The target is an AsnC-family transcriptional regulator from Paracoccus.

Target sequence: MRPVFVQFRCTPGKTYEVAEAIYDREIVSELYSTSGEYDLMAKIYVPDDQDVGKFLSESLFDIPDIRRTLTTMTFKAF

Starting nanobody, numbered sequentially along its chain: EVQLVESGGGLVQAGGSLRLSCVASGINIEDDILAWYRQPPGNERDWVATIYGDKTRYADSVKGRFTVSRDNAKNTLYLQMNSLEPEDTATYYCWDRQNEIWGQGTLVTVSS

Modelled complex:
Amino acid sequence: MRPVFVQFRCTPGKTYEVAEAIYDREIVSELYSTSGEYDLMAKIYVPDDQDVGKFLSESLFDIPDIRRTLTTMTFKAF
Amino acid sequence: EVQLVESGGGLVQAGGSLRLSCVASGINIEDDILAWYRQPPGNERDWVATIYGDKTRYADSVKGRFTVSRDNAKNTLYLQMNSLEPEDTATYYCWDRQNEIWGQGTLVTVSS
Repeated sequence: MRPVFVQFRCTPGKTYEVAEAIYDREIVSELYSTSGEYDLMAKIYVPDDQDVGKFLSESLFDIPDIRRTLTTMTFKAF
Repeated sequence: EVQLVESGGGLVQAGGSLRLSCVASGINIEDDILAWYRQPPGNERDWVATIYGDKTRYADSVKGRFTVSRDNAKNTLYLQMNSLEPEDTATYYCWDRQNEIWGQGTLVTVSS
């Protein structure tokens, strides 16, 4: 398992519904509402043997109120 | 340049059928999350259906009547709409989540 950080922009007024749906996928260790261009930020664990982009797409494709994502990969913890 | 262009809209009687097309250029849609949305007159844009690979999901209001599909060789997304009702009247948009791009829309009008 390796962590990635994903920010979500949601349909206006739907942030709580999206957050609940993301949590129900049981892939998130931390999930926060945020200010600015995005509405949610998640720390998501991805299995080491899977493509990050494919894993995220397969896990989240059917949450219609996700309008934009930004995935931040990490290389080294300090 | 990345574009999505919808077509196939028009005027149809209640109970009728239409097939919408969305042709993509500048991208390969095979690995993308693609969706249809619709915007009824005077209302917000509503989700209709999503396709990713061979997986599909539908809004409850269209289940059993609408089918989303794609033809990767033609780089085209389809929406087959059957048993149309006046409440299906809207401008229909295709959308690519990964590229954050919308088509221009195609108007569907269902008359009673």

All structures and binding effects described here are computed predictions rather than measurements.

## Variant 1: positions 33 and 52

Problem: Binder Ile33 (CDR1) and Tyr52 (CDR2) both rest on target Ser57 and Phe61, and Tyr52 also meets target Glu58. Would leucine in place of Ile33, with phenylalanine in place of Tyr52, change binding relative to the starting design, the first parent?

Solution: Yes, predicted binding is much weaker, and the parent stays. No reliable bound structure emerges. Shifting a branch point and removing a hydroxyl are small changes, so this patch may demand a close fit.

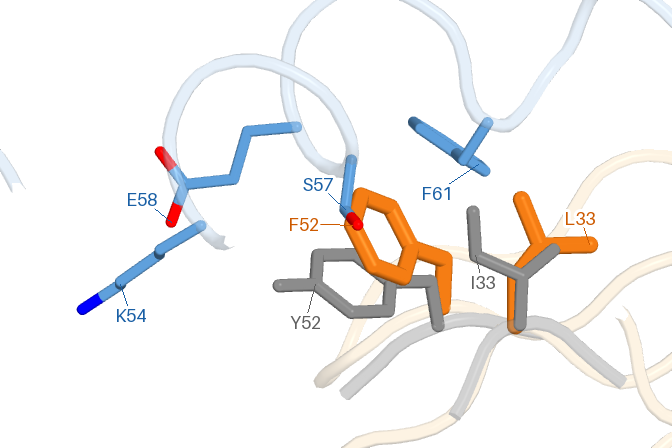
Leu33 and Phe52 overlaid on the parent's pose near target Ser57, Glu58 and Phe61, with old side chains gray, new ones orange and target residues blue. The close-ups each come from a single predicted structure, whose polar contacts are dashed; a bond that most other predictions lack is treated as absent in the text.

## Variant 2: positions 57 and 97

Problem: Binder Arg57 (CDR2) forms a salt bridge with target Asp62. Arg97 (CDR3) hydrogen-bonds to the target backbone at Leu60, Phe61 and Ile63, and both arginines touch target Phe61. Describe binding with threonine in place of Arg57 and phenylalanine in place of Arg97.

Solution: The variant is predicted to bind far more weakly and is dropped. Its placement is uncertain, but a bulky, nonpolar ring may be a poor match for exposed loop backbone.

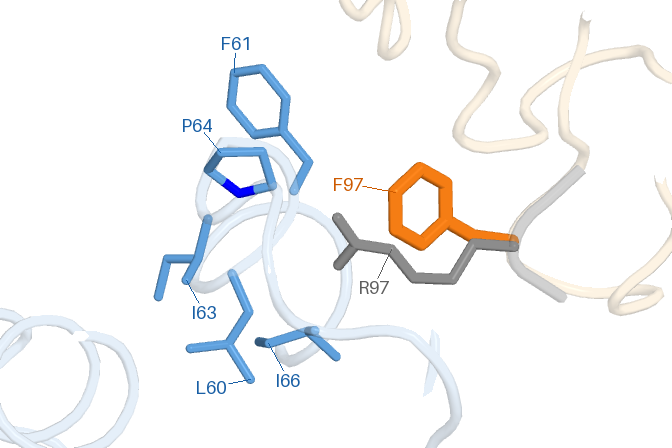
Phe97 overlaid on the parent's pose near target Leu60, Phe61, Ile63 and Ile66.

## Variant 3: positions 33 and 52

Problem: Binder Ile33 and Tyr52 share target Ser57, on a helix, and Phe61, in the following loop. What does valine in place of Ile33, with arginine in place of Tyr52, do to affinity?

Solution: It lowers predicted affinity sharply, so the parent remains. No dependable pose is found. Arginine could in principle pair with target Glu58, but may be a poor substitute for a ring against target Phe61.

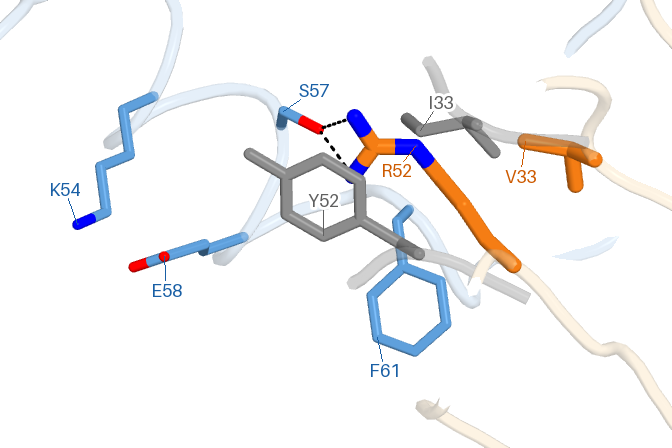
Val33 and Arg52 near target Ser57, Glu58 and Phe61.

## Variant 4: positions 33 and 52

Problem: Binder Ile33 and Tyr52 cover target Ser57 and Phe61. Does serine in place of Ile33, with histidine in place of Tyr52, weaken the interaction?

Solution: Yes, the modelled interaction weakens greatly, and neither swap is kept. The complex cannot be placed with confidence. Smaller, more polar side chains probably offer target Phe61 too little hydrophobic surface.

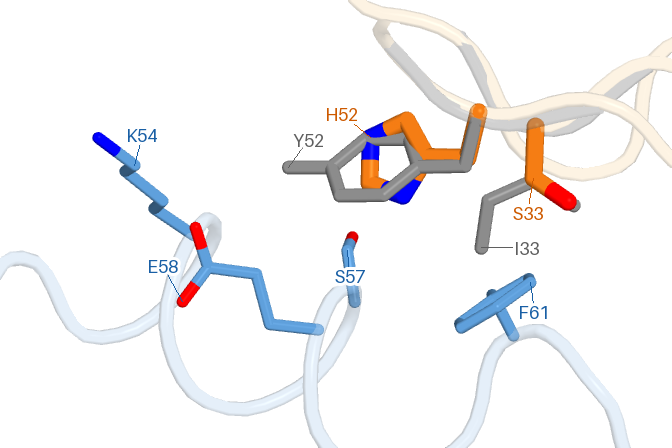
Ser33 and His52 overlaid on the parent's pose near target Ser57, Glu58 and Phe61.

## Variant 5: positions 52 and 97

Problem: Binder Tyr52 lies against the target helix and Phe61, while Arg97 bonds to the target loop's backbone. Estimate whether tryptophan in place of Tyr52, with lysine in place of Arg97, improves, impairs or maintains binding.

Solution: The pair is predicted to impair binding severely, and the parent stands. No clear docking arrangement results. Both swaps keep their chemical class, so shape may matter more than aromaticity or charge alone.

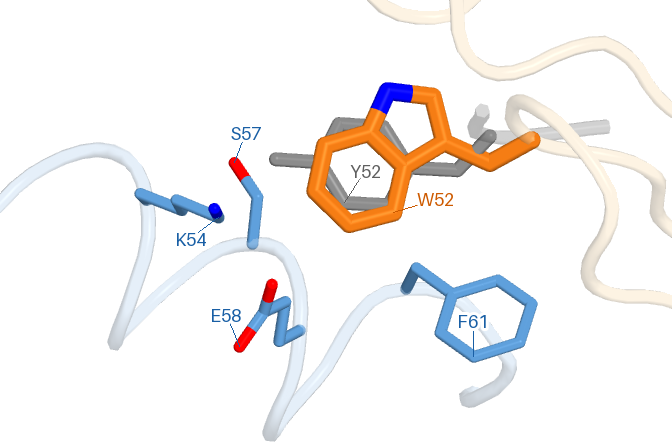
Trp52 near target Lys54, Ser57, Glu58 and Phe61.

## Variant 6: positions 33 and 98

Problem: Binder Ile33 touches target Ser57 and Phe61, and Gln98 (CDR3) hydrogen-bonds to that same serine. Does valine in place of Ile33, with glutamate in place of Gln98, impair binding?

Solution: Yes, computed binding is badly impaired, and the variant is set aside. Its pose is unresolved. Valine trims the packing surface, while glutamate trades a hydrogen-bond donor for negative charge; either could be responsible.

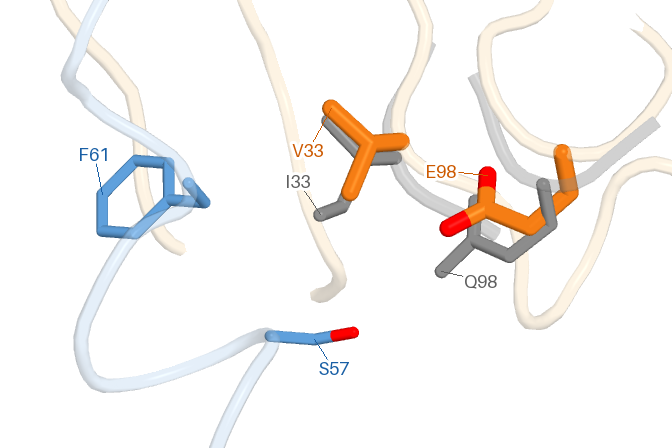
Val33 and Glu98 near target Ser57 and Phe61.

## Variant 7: positions 55 and 100

Problem: Binder Lys55 (CDR2) leans on target Phe61, and Glu100 (CDR3) forms a salt bridge with Arg68 on a target strand. Would isoleucine in place of Lys55, with glutamine in place of Glu100, alter binding?

Solution: Yes, binding is expected to be far weaker, so the parent is retained. No trustworthy complex appears. Glutamine has glutamate's size without its charge, making the salt bridge a plausible loss, though isoleucine may contribute.

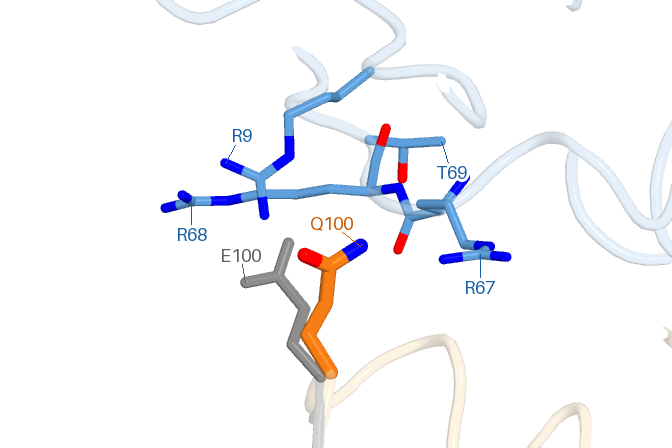
Gln100 overlaid on the parent's pose near target Arg9, Arg67 and Arg68.

## Variant 8: positions 50 and 55

Problem: Binder Thr50 (CDR2) and Lys55 both contact target Phe61. How does a variant with isoleucine in place of Thr50 and glycine in place of Lys55 compare with the parent?

Solution: It is predicted to bind more weakly and is not kept. With the pose in doubt, the reason is tentative: isoleucine may crowd the target ring, while glycine removes a side chain that covered it.

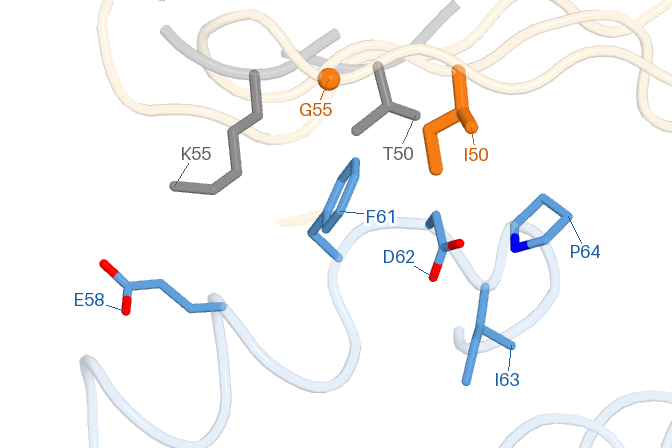
Ile50 and Gly55 near target Glu58, Phe61 and Asp62.

## Variant 9: positions 50 and 95

Problem: Binder Thr50 sits against target Phe61, and Trp95 (CDR3) against target Arg67. What does alanine in place of Thr50, with phenylalanine in place of Trp95, do to affinity?

Solution: It raises predicted affinity substantially, and this variant becomes the parent. Both smaller residues keep their partners. Binder Lys55 now reaches target Glu58, Arg97 bonds to the backbone of target Ile66, and Glu100 gains a salt bridge with target Arg9. Framework Tyr37 loses its hydrogen bond to the backbone of target Pro64. Less bulk may let the surfaces settle together, though neither swap can take the credit alone.

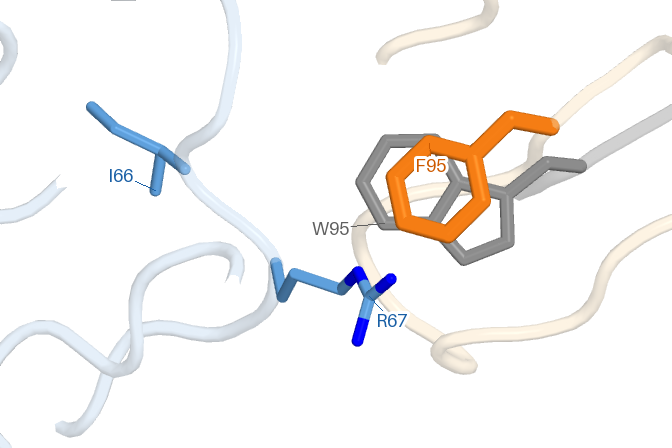
Phenylalanine in place of Trp95, near target Ile66 and Arg67.

## Variant 10: positions 95 and 100

Problem: Binder Phe95 and Glu100 both touch target Arg67, and Glu100 pairs with target Arg9 and Arg68. Does methionine in place of Phe95, with tyrosine in place of Glu100, weaken the interaction?

Solution: Yes, the prediction is far weaker, and the parent is unchanged. No convincing pose forms. This arginine-rich surface probably misses the negative charge, the flat ring at position 95, or both.

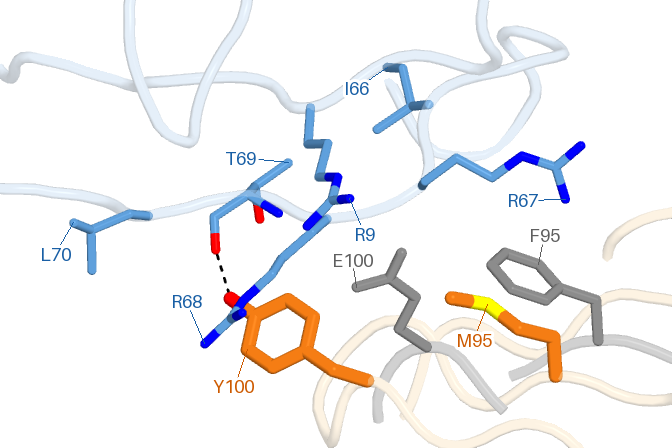
Met95 and Tyr100 near target Arg9, Arg67 and Arg68.

## Variant 11: positions 28 and 97

Problem: Binder Asn28 (CDR1) has no persistent target contact. Arg97 bonds to the target loop's backbone and touches target Phe61 and Ile66. Estimate the effect of aspartate in place of Asn28, with glutamine in place of Arg97.

Solution: Predicted binding improves, and both swaps are carried forward. Asp28 makes no lasting contact, and Gln97 keeps only the packing against target Ile66, so the contacts do not explain the gain. Both swaps make the binder more negative, which might suit the target's arginines.

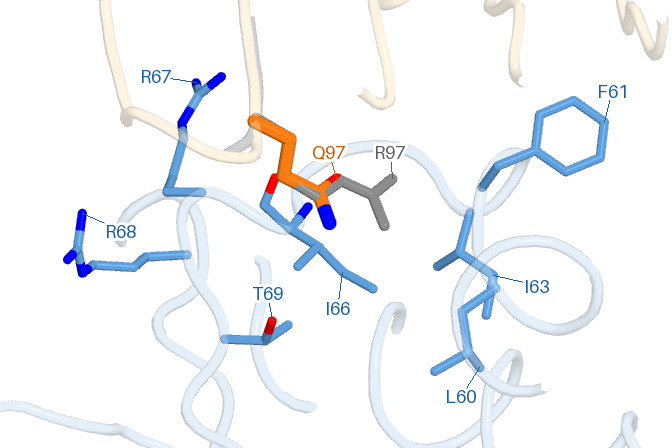
Glutamine in place of Arg97, near target Phe61, Ile66 and Arg68.

## Variant 12: positions 33 and 95

Problem: Binder Ile33 meets target Ser57 and Phe61, while Phe95 lies against target Arg67. Does valine in place of Ile33, with isoleucine in place of Phe95, impair binding?

Solution: Yes, modelled binding falls steeply, and the parent stays. Val33 keeps its partners, but Ile95 only grazes target Arg67. A flat ring probably supports arginine better than a branched chain does, although valine has appeared only in weaker variants and may share the cost.

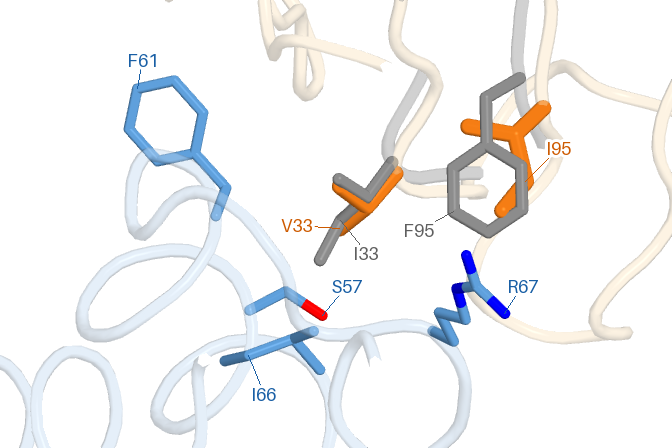
Val33 and Ile95 near target Ser57, Phe61 and Arg67.

## Variant 13: positions 51 and 57

Problem: Binder Ile51 (CDR2) just brushes target Phe61. Arg57 packs against that ring and forms a salt bridge with target Asp62. Would threonine in place of Ile51, with glycine in place of Arg57, change binding?

Solution: Yes, predicted binding is stronger, giving a new parent. Thr51 remains marginal, and Gly57 only skims target Phe61 and Asp62. The salt bridge appears dispensable here. The contacts offer no explanation for the gain, though glycine may let the binder's backbone relax.

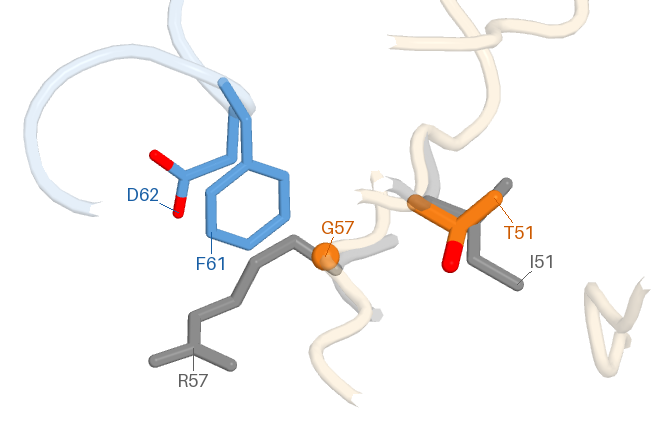
Thr51 and Gly57 near target Phe61 and Asp62.

## Variant 14: positions 57 and 100

Problem: Binder Gly57 scarcely meets target Phe61 and Asp62, whereas Glu100 pairs with target Arg9 and Arg68. Describe binding with histidine in place of Gly57 and tryptophan in place of Glu100.

Solution: It is expected to be much weaker than the parent's, and the variant is discarded. No firm pose is obtained. Removing the acid is a likely cause, as with glutamine and tyrosine there, but histidine adds bulk too.

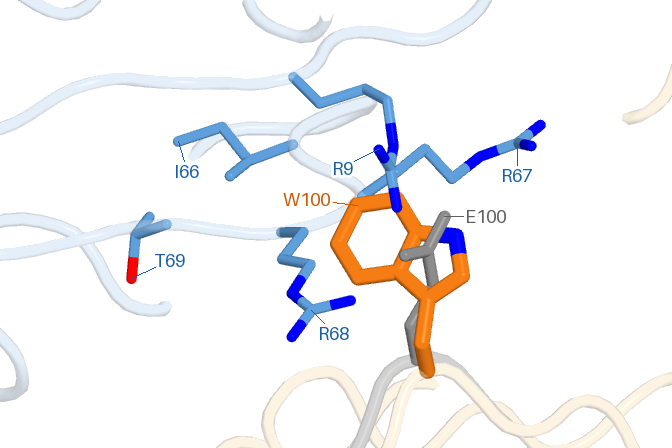
Trp100 overlaid on the parent's pose near target Arg9, Arg67 and Arg68.

## Variant 15: positions 33 and 52

Problem: Binder Ile33 and Tyr52 flank target Ser57 and Phe61, with Tyr52 also reaching target Lys54 and Glu58. What does leucine in place of Ile33, with tryptophan in place of Tyr52, do to affinity?

Solution: Computed affinity drops greatly, so the parent holds. The binder finds no well-defined position. Both residues remain hydrophobic, which again suggests that this patch selects for shape.

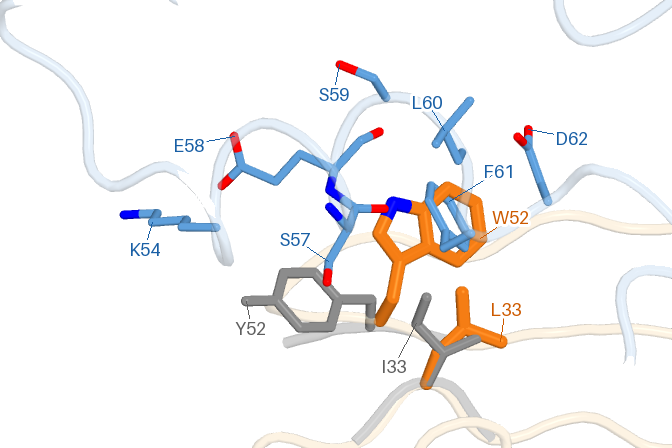
Leu33 and Trp52 overlaid on the parent's pose near target Lys54, Ser57, Glu58 and Phe61.

## Variant 16: positions 51 and 55

Problem: Binder Thr51 lightly contacts target Phe61, and Lys55 lies along target Glu58 and Phe61. Does tyrosine in place of Thr51, with serine in place of Lys55, weaken the interaction?

Solution: Yes, the predicted weakening is large, and neither swap advances. The bound arrangement is unclear. Serine probably lacks lysine's reach, and tyrosine could distort CDR2.

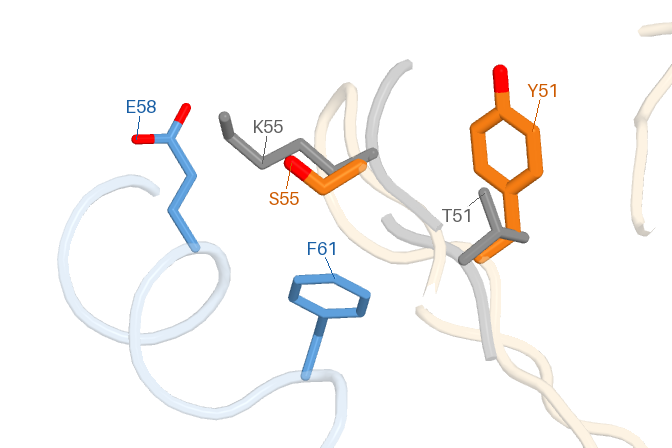
Tyr51 and Ser55 overlaid on the parent's pose near target Glu58 and Phe61.

## Variant 17: positions 50 and 97

Problem: Binder Ala50 touches target Phe61, and Gln97 touches target Ile66. Estimate the effect of tryptophan in place of Ala50, with phenylalanine in place of Gln97.

Solution: Predicted binding is heavily impaired, and the parent is kept. No credible pose emerges. Large rings may overfill both sites, consistent with the earlier losses involving Ile50 and Phe97.

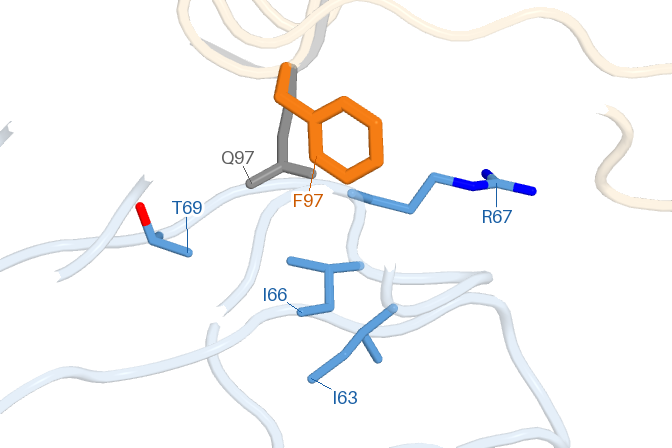
Phe97 overlaid on the parent's pose near target Ile63, Ile66 and Arg67.

## Variant 18: positions 52 and 55

Problem: Binder Tyr52 and Lys55 both contact target Glu58 and Phe61, and Tyr52 extends to target Lys54 and Ser57. Does histidine in place of Tyr52, with phenylalanine in place of Lys55, impair binding?

Solution: Yes, modelled binding is far poorer, and the parent remains. The pose is unreliable. Histidine may cover less of the helix, while phenylalanine removes a flexible, positive chain beside target Glu58.

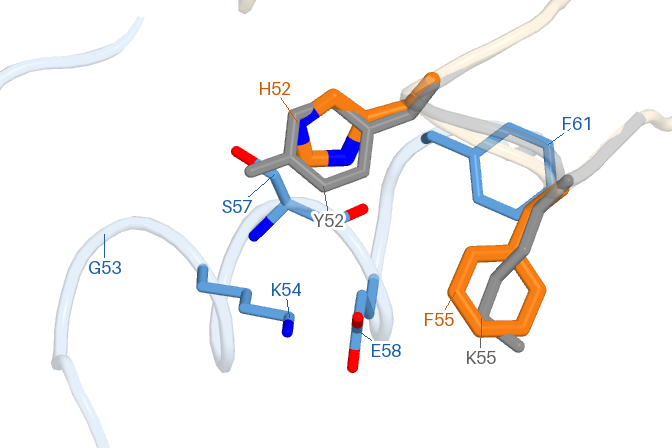
His52 and Phe55 overlaid on the parent's pose near target Ser57, Glu58 and Phe61.

## What this target wants

Variant 13 is the best design overall, with a confidently modelled interface and much stronger predicted binding than the start. It carries Asp28, Ala50, Thr51, Gly57, Phe95 and Gln97.

Final sequence: EVQLVESGGGLVQAGGSLRLSCVASGIDIEDDILAWYRQPPGNERDWVAATYGDKTGYADSVKGRFTVSRDNAKNTLYLQMNSLEPEDTATYYCFDQQNEIWGQGTLVTVSS

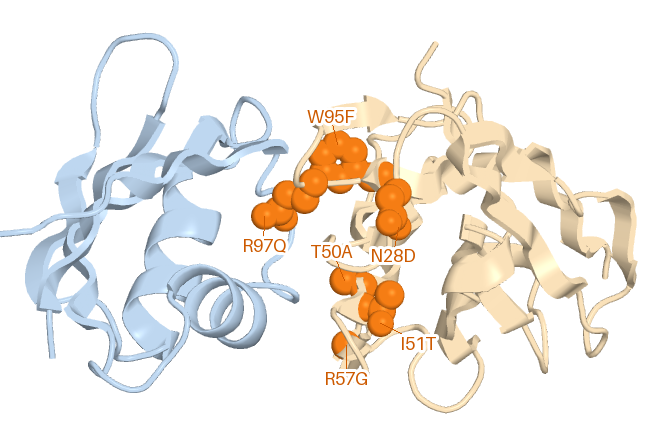
The final complex, with the target pale blue, the binder pale orange and side chains that differ from the start as orange spheres.

Around target Phe61 and the preceding helix, the predictions favor binder Ile33, a small residue at 50, tyrosine at 52 and a long, positive lysine at 55. Against the target's arginines, they favor a compact aromatic ring at 95, beside Arg67, and an acid at 100, pairing with Arg9 and Arg68.

Between these patches, neutral binder Gln97 rests on target Ile66. The framework helps too: Tyr37 bonds to the backbone of target Asp65, Trp47 meets target Asp62 and Pro64, and Trp102 meets target Arg67. The binder's original arginines at 57 and 97 appear unnecessary.

Because every swap came with a partner, individual effects remain inferences. With that caution, the predictions argue against extra bulk at 50, large rings at 97, losing the ring at 95 or the charge at 100, replacing Lys55, and even conservative changes to the Ile33 and Tyr52 pair.